# Mutations in a minibinder against a phage gp6-like head-tail connector protein

The target was a phage gp6-like head-tail connector protein from Paenibacillaceae.

Target sequence: MAILTSNELIGFYAEFASWEPSRLGPVILRANVYVEGQVTVPDPVPLELKLAVAMVVKDMAQDRRLSSTKQGDYQETFSYVSNDPKVEGILNKYRKNRGQKLWMI

Starting binder sequence: SEFDEAWVDLMLRMLPRLGEEALEGMLEARQRFARRFVARMRREMPRGMSEEEYEREFERADRALDEAQRERFREELEERRRQ

The two are predicted to dock like this:
């Protein structure tokens, strides 16, 4: 189950209400996968984690390498990494292995 | 938009103070407002509105939405303070 849906995104960034689903869907998918790969998602999904995904969507939507029609699927960014401290601060609370001690024997 | 950015920043600051339920209600209202506005504009601009006119109407509606949401936010904070 995705962390953030398009309806939820619009509550954070109303500007996306005017985007066509075919344009917006891939960006939302990439943002959800980016976050899901890094965190253990609680059930129910915390609102702050939805906020983090929304901020990633906004960042990806502004990235010319991801949004350019010449460079869309052909030149995807392999190594997209958010540099937003607000995003990282939220993700750190939910990181996979958070609180795991190094039990190397 | 810059109004959306300011709204997201406000959400982050107020989440610990108001809790998820209050903020979710505000988000749902914002979702409905924005979708209805865009759907209406797309249906009612078939012939005469230029791209510039559309952008101005959208910006005006987005600003009005932000003002209304900030007003509701202030009301919710005051209501919780009274309780």
């Amino acid at each position: 189950m995705a962390i953030l849906t398009s309806n939820e995104l619009i509550g954070f960034y109303a500007e996306f209400a005017s985007w066509e689903p075919s344009r917006l869907g891939p960006v939302i998918l990439r943002a959800n996968v980016y976050v899901e790969g890094q965190v253990t998602v609680p059930d129910p999904v915390p609102l702050e984690l939805k906020l983090a995904v929304a901020m990633v969507v906004k960042d990806m939507a502004q990235d010319r390498r991801l949004s350019s029609t010449k460079q869309g699927d052909y030149q995807e960014t392999f190594s997209y990494v958010s540099n937003d401290p607000k995003v990282e601060g939220i993700l750190n609370k939910y990181r996979k292995n958070r609180g795991q001690k190094l039990w190397m024997i | 938009s810059e109004f959306d950015e300011a709204w997201v920043d406000l959400m982050l600051r107020m989440l610990p103070r108001l809790g998820e339920e209050a903020l979710e209600g505000m988000l749902e209202a914002r979702q409905r407002f924005a979708r209805r506005f865009v759907a209406r504009m797309r249906r009612e601009m078939p012939r005469g509105m230029s791209e510039e006119e559309y952008e101005r109407e959208f910006e005006r509606a987005d600003r009005a939405l932000d003002e209304a949401q900030r007003e509701r936010f202030r009301e919710e904070l005051e209501e919780r303070r009274r309780q």

All structures and effects described here came from computational modelling and have not been verified by experiment.

## Round 1: D4->F

The binder mutation D4->F was predicted to leave binding about the same, and the starting design remained the incumbent. D4, in the first helix, had packed against target Y13 and A14 and hydrogen-bonded to the backbone of A14 and E15. Phenylalanine made no stable contact, but removing an acid from beside target E15 may have offset the loss.

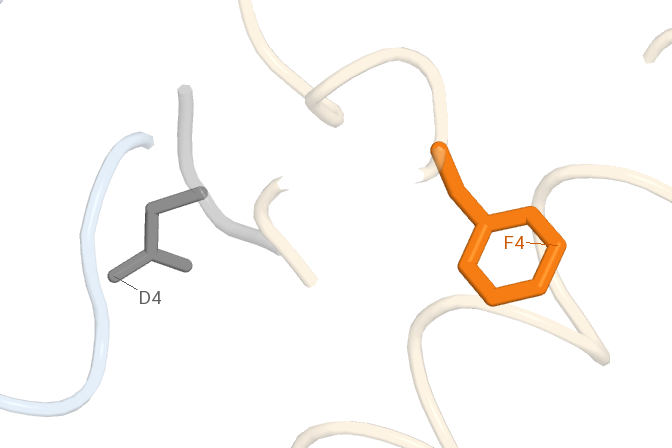
D4->F with the old binder laid onto the new pose (old side chain gray, new orange); target residues, blue in close-ups, are too distant to be drawn. Throughout, dashed lines are the polar contacts of just the one model drawn; a bond that most other predictions lack is treated as absent in the text.

## Round 2: E20->V, L27->K and V38->H

Together, E20->V, L27->K and V38->H ranked far lower and yielded no reliable binding pose. In the incumbent's second helix, E20 hydrogen-bonded to the backbone of target L47, L27 lay against target G11, F12 and L47, and V38 met target A17 and S18. Placing a charged lysine on a nonpolar patch was one plausible cause.

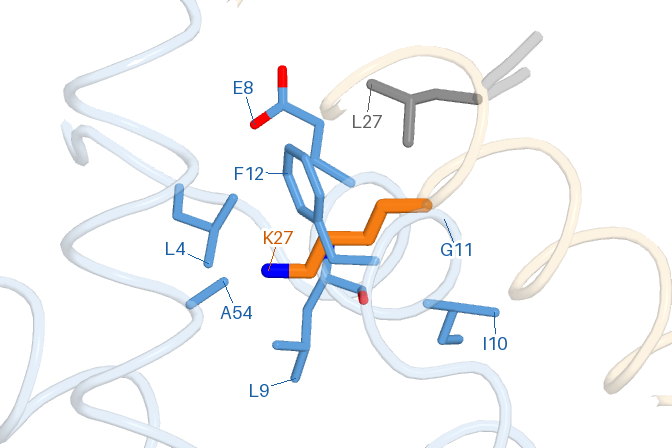
L27->K, laid onto the earlier design's pose, near target E8, I10, G11 and F12.

## Round 3: L27->M

L27->M was expected to have little effect on affinity and was not retained. Methionine, hydrophobic like leucine, still covered target G11 and F12 but lost L47, suggesting that this last contact was dispensable.

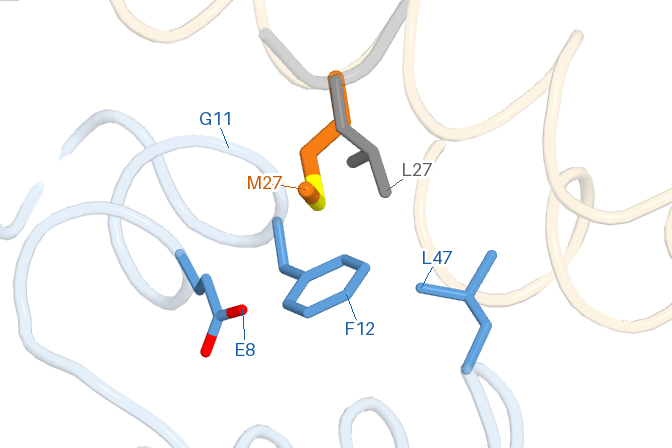
L27->M with target E8, G11, F12 and L47.

## Round 4: E24->T and Q31->G

The pair E24->T and Q31->G was predicted to boost binding and became the incumbent. Binder E24 had packed against target L47, which threonine only grazed. Glycine gave up the packing and hydrogen bond of Q31 with target N7, and lightly brushed I10 and G11. Less bulk may have let the second helix settle more comfortably, although neither mutation was tested alone.

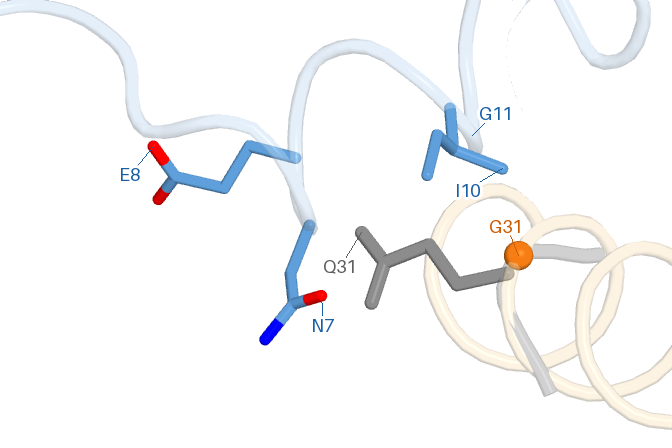
Q31->G with target N7, E8, I10 and G11.

## Round 5: D4->W and R30->K

With D4->W and R30->K, the design ranked far lower. Tryptophan lost the hydrogen bonds from D4 to the backbone of target A14 and E15, while lysine rested against target G11 without the arginine's backbone hydrogen bond. Since D4->F had been tolerated, suspicion fell on the lysine, though the larger tryptophan could also have contributed.

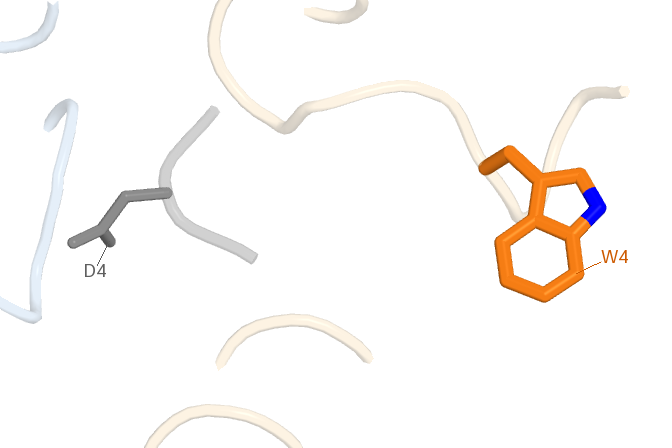
D4->W with the old binder laid onto the new pose; no target residue is near enough to be drawn.

## Round 6: L27->A

L27->A was expected to enhance affinity and was carried forward. Alanine kept the contacts with target G11 and F12 while releasing L47. Binder M11 gained packing on target F12, and binder L12 lost it on target K86. Methionine had also released L47 without benefit, so alanine's small size probably mattered, perhaps by allowing a closer fit.

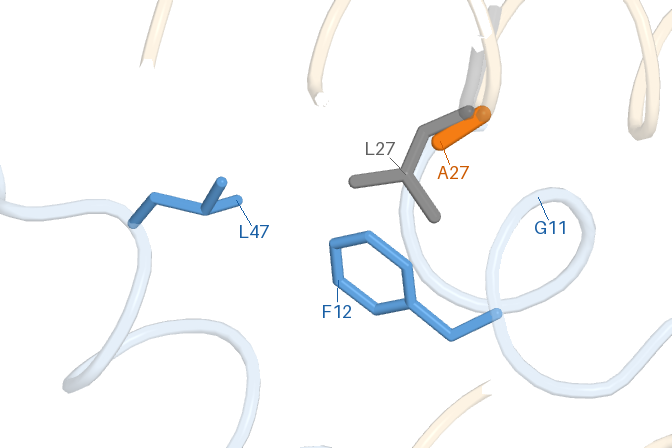
L27->A with target G11, F12 and L47.

## Round 7: T24->E, R30->H and R35->Q

Combining T24->E, R30->H and R35->Q was predicted to diminish binding. Glutamate restored packing on target L47, histidine skimmed target G11 and A14 but no longer F12, and glutamine kept target I10 while hydrogen-bonding to N7. These contacts did not clearly explain the decline.

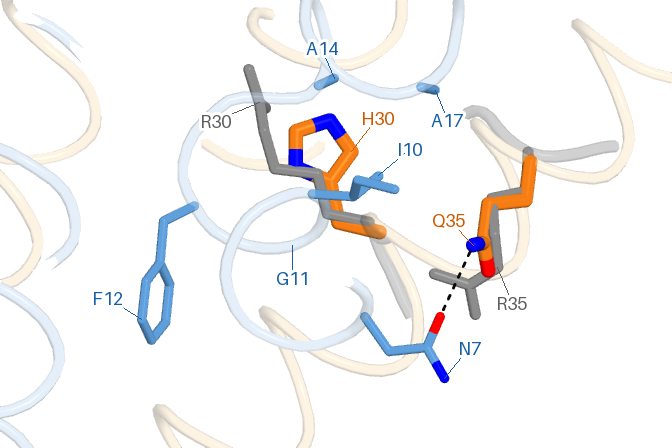
R35->Q and R30->H with target N7, I10, G11, F12 and A14.

## Round 8: R17->I and A22->T

R17->I and A22->T left the ranking essentially unchanged and were not kept. Neither binder position, in the first and second helices respectively, engaged the target consistently before or after mutation.

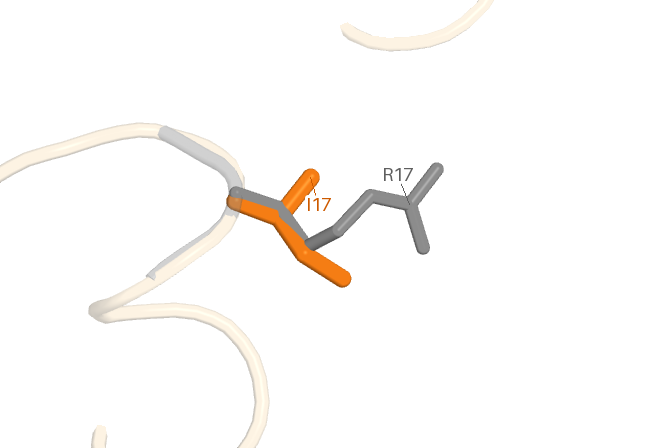
R17->I, with no target residue close enough to be drawn.

## Round 9: E5->D

For E5->D, no appreciable change in affinity was expected, and the incumbent stood. Both acids made only glancing contact with target Y13 and K58 from the first helix, so shortening the side chain apparently cost little.

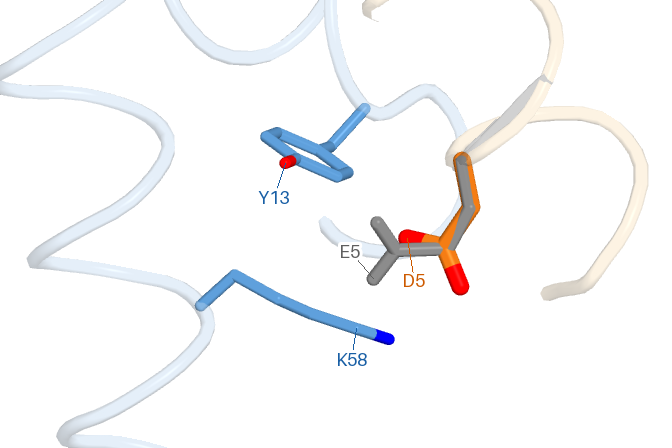
E5->D with target Y13 and K58.

## Round 10: R42->Q

R42->Q ranked about level with the incumbent, which was retained. The arginine, late in the second helix, had hydrogen-bonded to the backbone of target S18, whereas glutamine found no lasting partner. This peripheral bond seemed to contribute little.

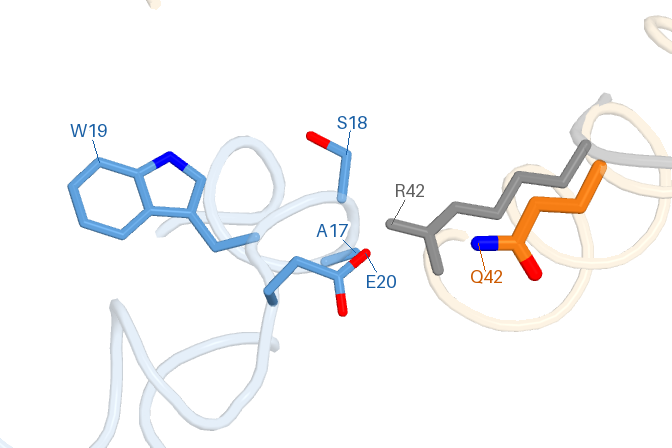
R42->Q with target A17, S18, W19 and E20.

## Round 11: W7->S, G31->T and R35->E

The combination of W7->S, G31->T and R35->E was expected to reduce affinity sharply, and no dependable pose emerged. Binder W7 had packed on target F12 and hydrogen-bonded to the G11 backbone, G31 had grazed target I10 and G11, and R35 had leaned on target N7 and I10. Loss of the aromatic ring, crowding at position 31 or the charge reversal could each have been responsible.

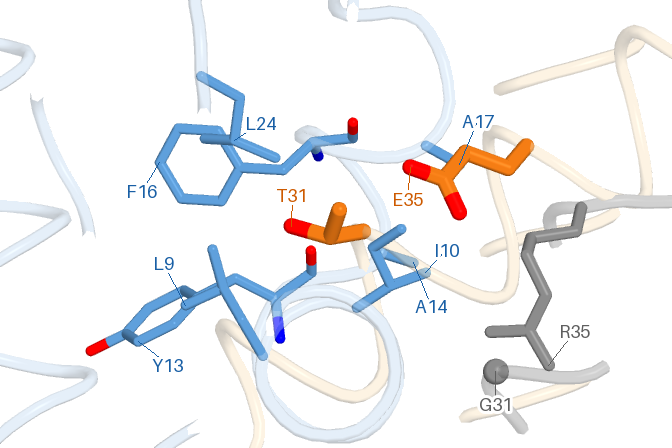
R35->E and G31->T, laid onto the earlier design's pose, near target I10, Y13, A14 and A17.

## Round 12: S1->Y, D4->F and A27->I

S1->Y, D4->F and A27->I together ranked far lower. Neither aromatic residue held on to the target, and the hydrogen bonds from binder S1 and D4 to the region of target A14 and E15 vanished. Isoleucine reached target L47 again, but binder W7 lost its bond to target G11 and binder V8 its packing on target F12. Renewed bulk at position 27 may have disturbed these contacts, although it was not tested separately.

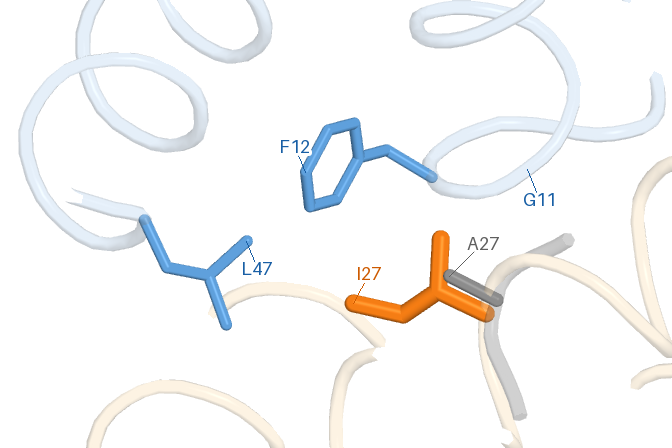
A27->I with target G11, F12 and L47.

## Round 13: E5->R and R30->F

A large drop in binding was predicted for E5->R with R30->F, and the complex could not be modelled with confidence. Binder E5 had lightly touched target Y13 and K58, and binder R30 target G11, F12 and A14. Arginine might have repelled K58, while phenylalanine could offer no side-chain hydrogen bond to the target backbone.

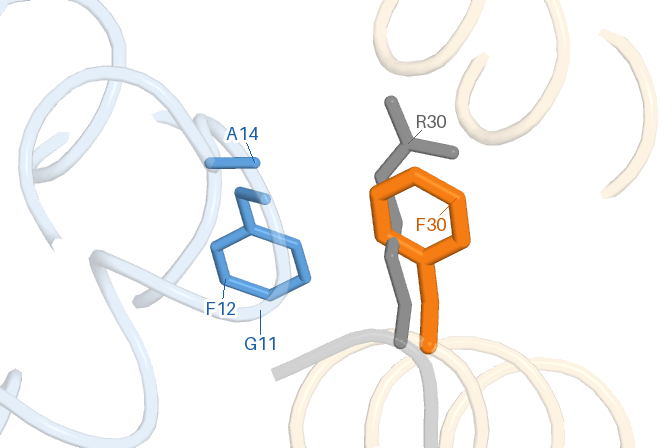
R30->F with target G11, F12 and A14.

## Round 14: L23->S

On its own, L23->S was expected to reduce affinity greatly, leaving no credible pose. L23 had packed from the second helix against target L47. A small, polar serine presumably could not replace that hydrophobic contact.

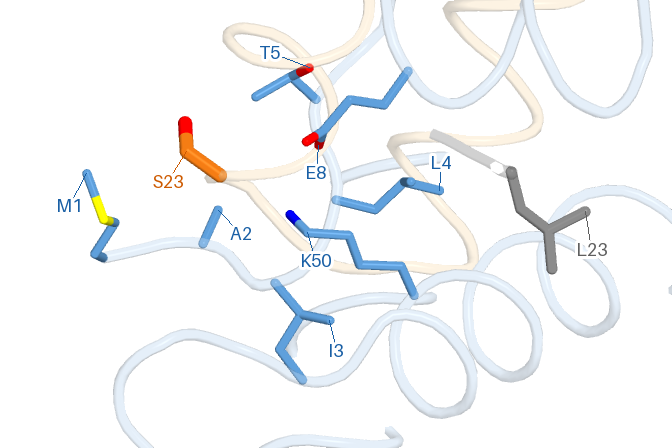
L23->S, laid onto the earlier design's pose, near target I3, L4, E8 and K50.

## Round 15: W7->F, T24->E and G25->R

The variant carrying W7->F, T24->E and G25->R ranked higher and became the incumbent. Phenylalanine preserved the aromatic packing on target F12 but lacked the tryptophan's hydrogen bond to G11. E24 again packed on target L47, and binder R30 gained a bond to the target F12 backbone. Position 25 stayed out of contact, although replacing glycine may have steadied the helix. The gain could not be assigned to any one mutation.

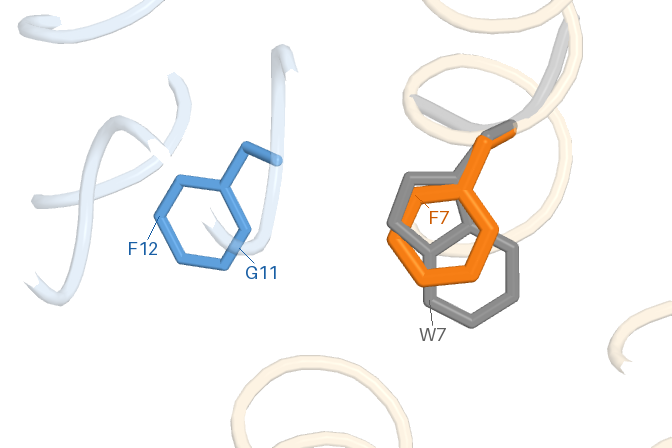
W7->F with target G11 and F12.

## Round 16: R30->H and R63->Q

R30->H with R63->Q was predicted to diminish binding substantially. R30 had hydrogen-bonded to the backbone of target G11 and F12; the shorter histidine kept only the G11 bond and packed on A14. Binder M11 and R35 also lost their packing on target L47 and I10, respectively. Position 63, in the third helix, had no stable target contact, making the histidine the likelier cause.

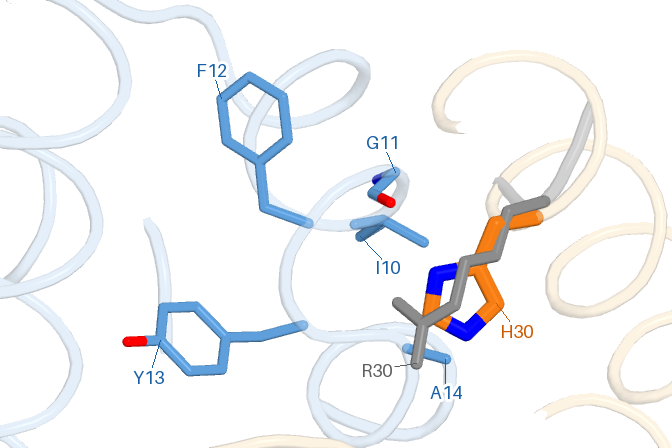
R30->H with target I10, G11, F12, Y13 and A14.

## Round 17: A29->E, F37->E and E78->A

A29->E, F37->E and E78->A were expected to leave affinity much as it was and were not adopted. None of these positions in the second and third helices made sustained contact with the target, which probably explained their tolerance of altered charge.

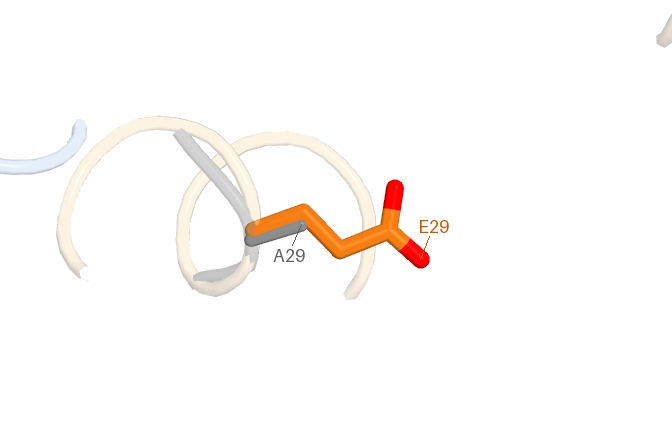
A29->E, with no target residue close enough to be drawn.

## Round 18: L23->A

The single mutation L23->A ranked far lower. Alanine lost the contact with target L47 and the pose shifted, separating binder M11 and R30 from target F12 and binder R35 from target I10. Together with the serine result, this suggested that position 23 needed hydrophobic bulk to hold the binder in place.

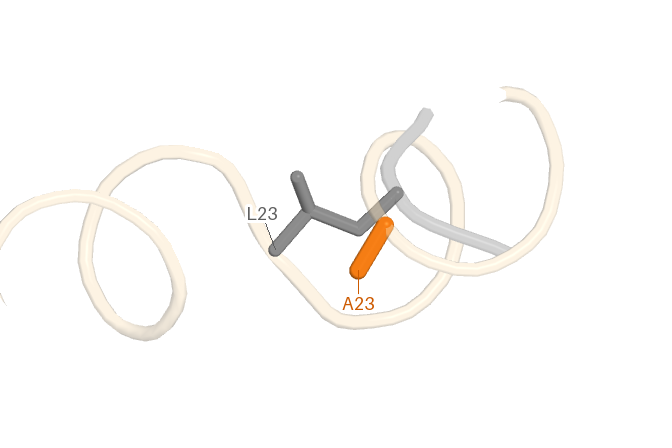
L23->A with the old binder laid onto the new pose; no target residue is near enough to be drawn.

## Round 19: F7->R, E24->I and L65->I

For F7->R, E24->I and L65->I, a steep fall in affinity was predicted. Arginine exchanged aromatic packing on target F12 for a backbone hydrogen bond, and binder R30 lost its own bond to that residue. I24 packed on target L47 and K50, I65 lost a faint contact with target A14, and binder E28 came near the like-charged target E8. Losing the ring at position 7 was a plausible but unisolated cause.

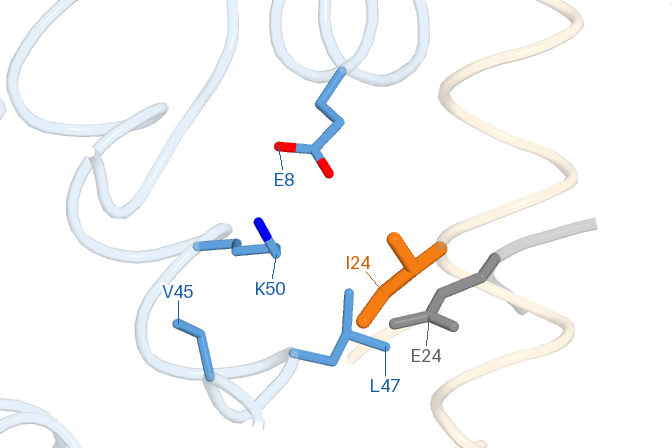
E24->I with target E8, V45, L47 and K50.

## The final design and the target's preferences

The best design came from round 15 and ranked far higher than the start, with a confidently predicted interface. It carried W7->F, G25->R, L27->A and Q31->G, position 24 having returned to glutamate.

Final binder sequence: SEFDEAFVDLMLRMLPRLGEEALERMAEARGRFARRFVARMRREMPRGMSEEEYEREFERADRALDEAQRERFREELEERRRQ

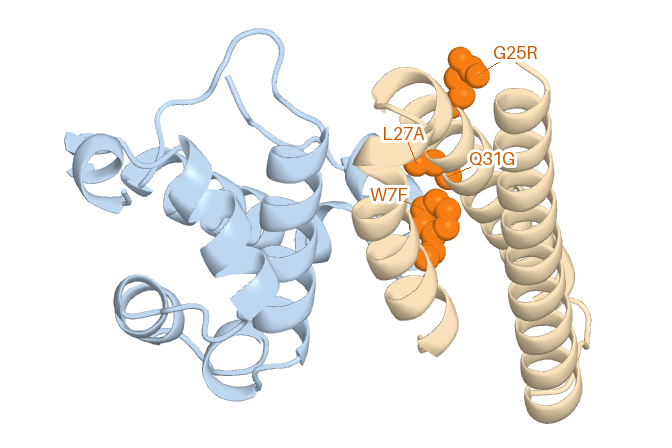
The final complex, with the target pale blue, the binder pale orange and side chains that differ from the start as orange spheres.

The predictions favored a hydrophobic binder face over target F12, L47, L51 and M55. It comprised an aromatic residue at position 7, leucine at 23, and V8, M11 and L12, which were never varied. Beside target G11, small residues were preferred: alanine at 27 and, less certainly, glycine at 31. Arginine appeared best at 30, where it could hydrogen-bond to the backbone of target G11 and F12; every replacement ranked lower, though always alongside other mutations. The polar contacts of binder D4 and R42 were individually dispensable, and the tested mutations confined to positions off the interface changed little.

The model argued most clearly against shrinking binder L23. On the weaker evidence of combined mutations, it also disfavored replacing R30, removing the aromatic ring at 7, and placing lysine or isoleucine at 27.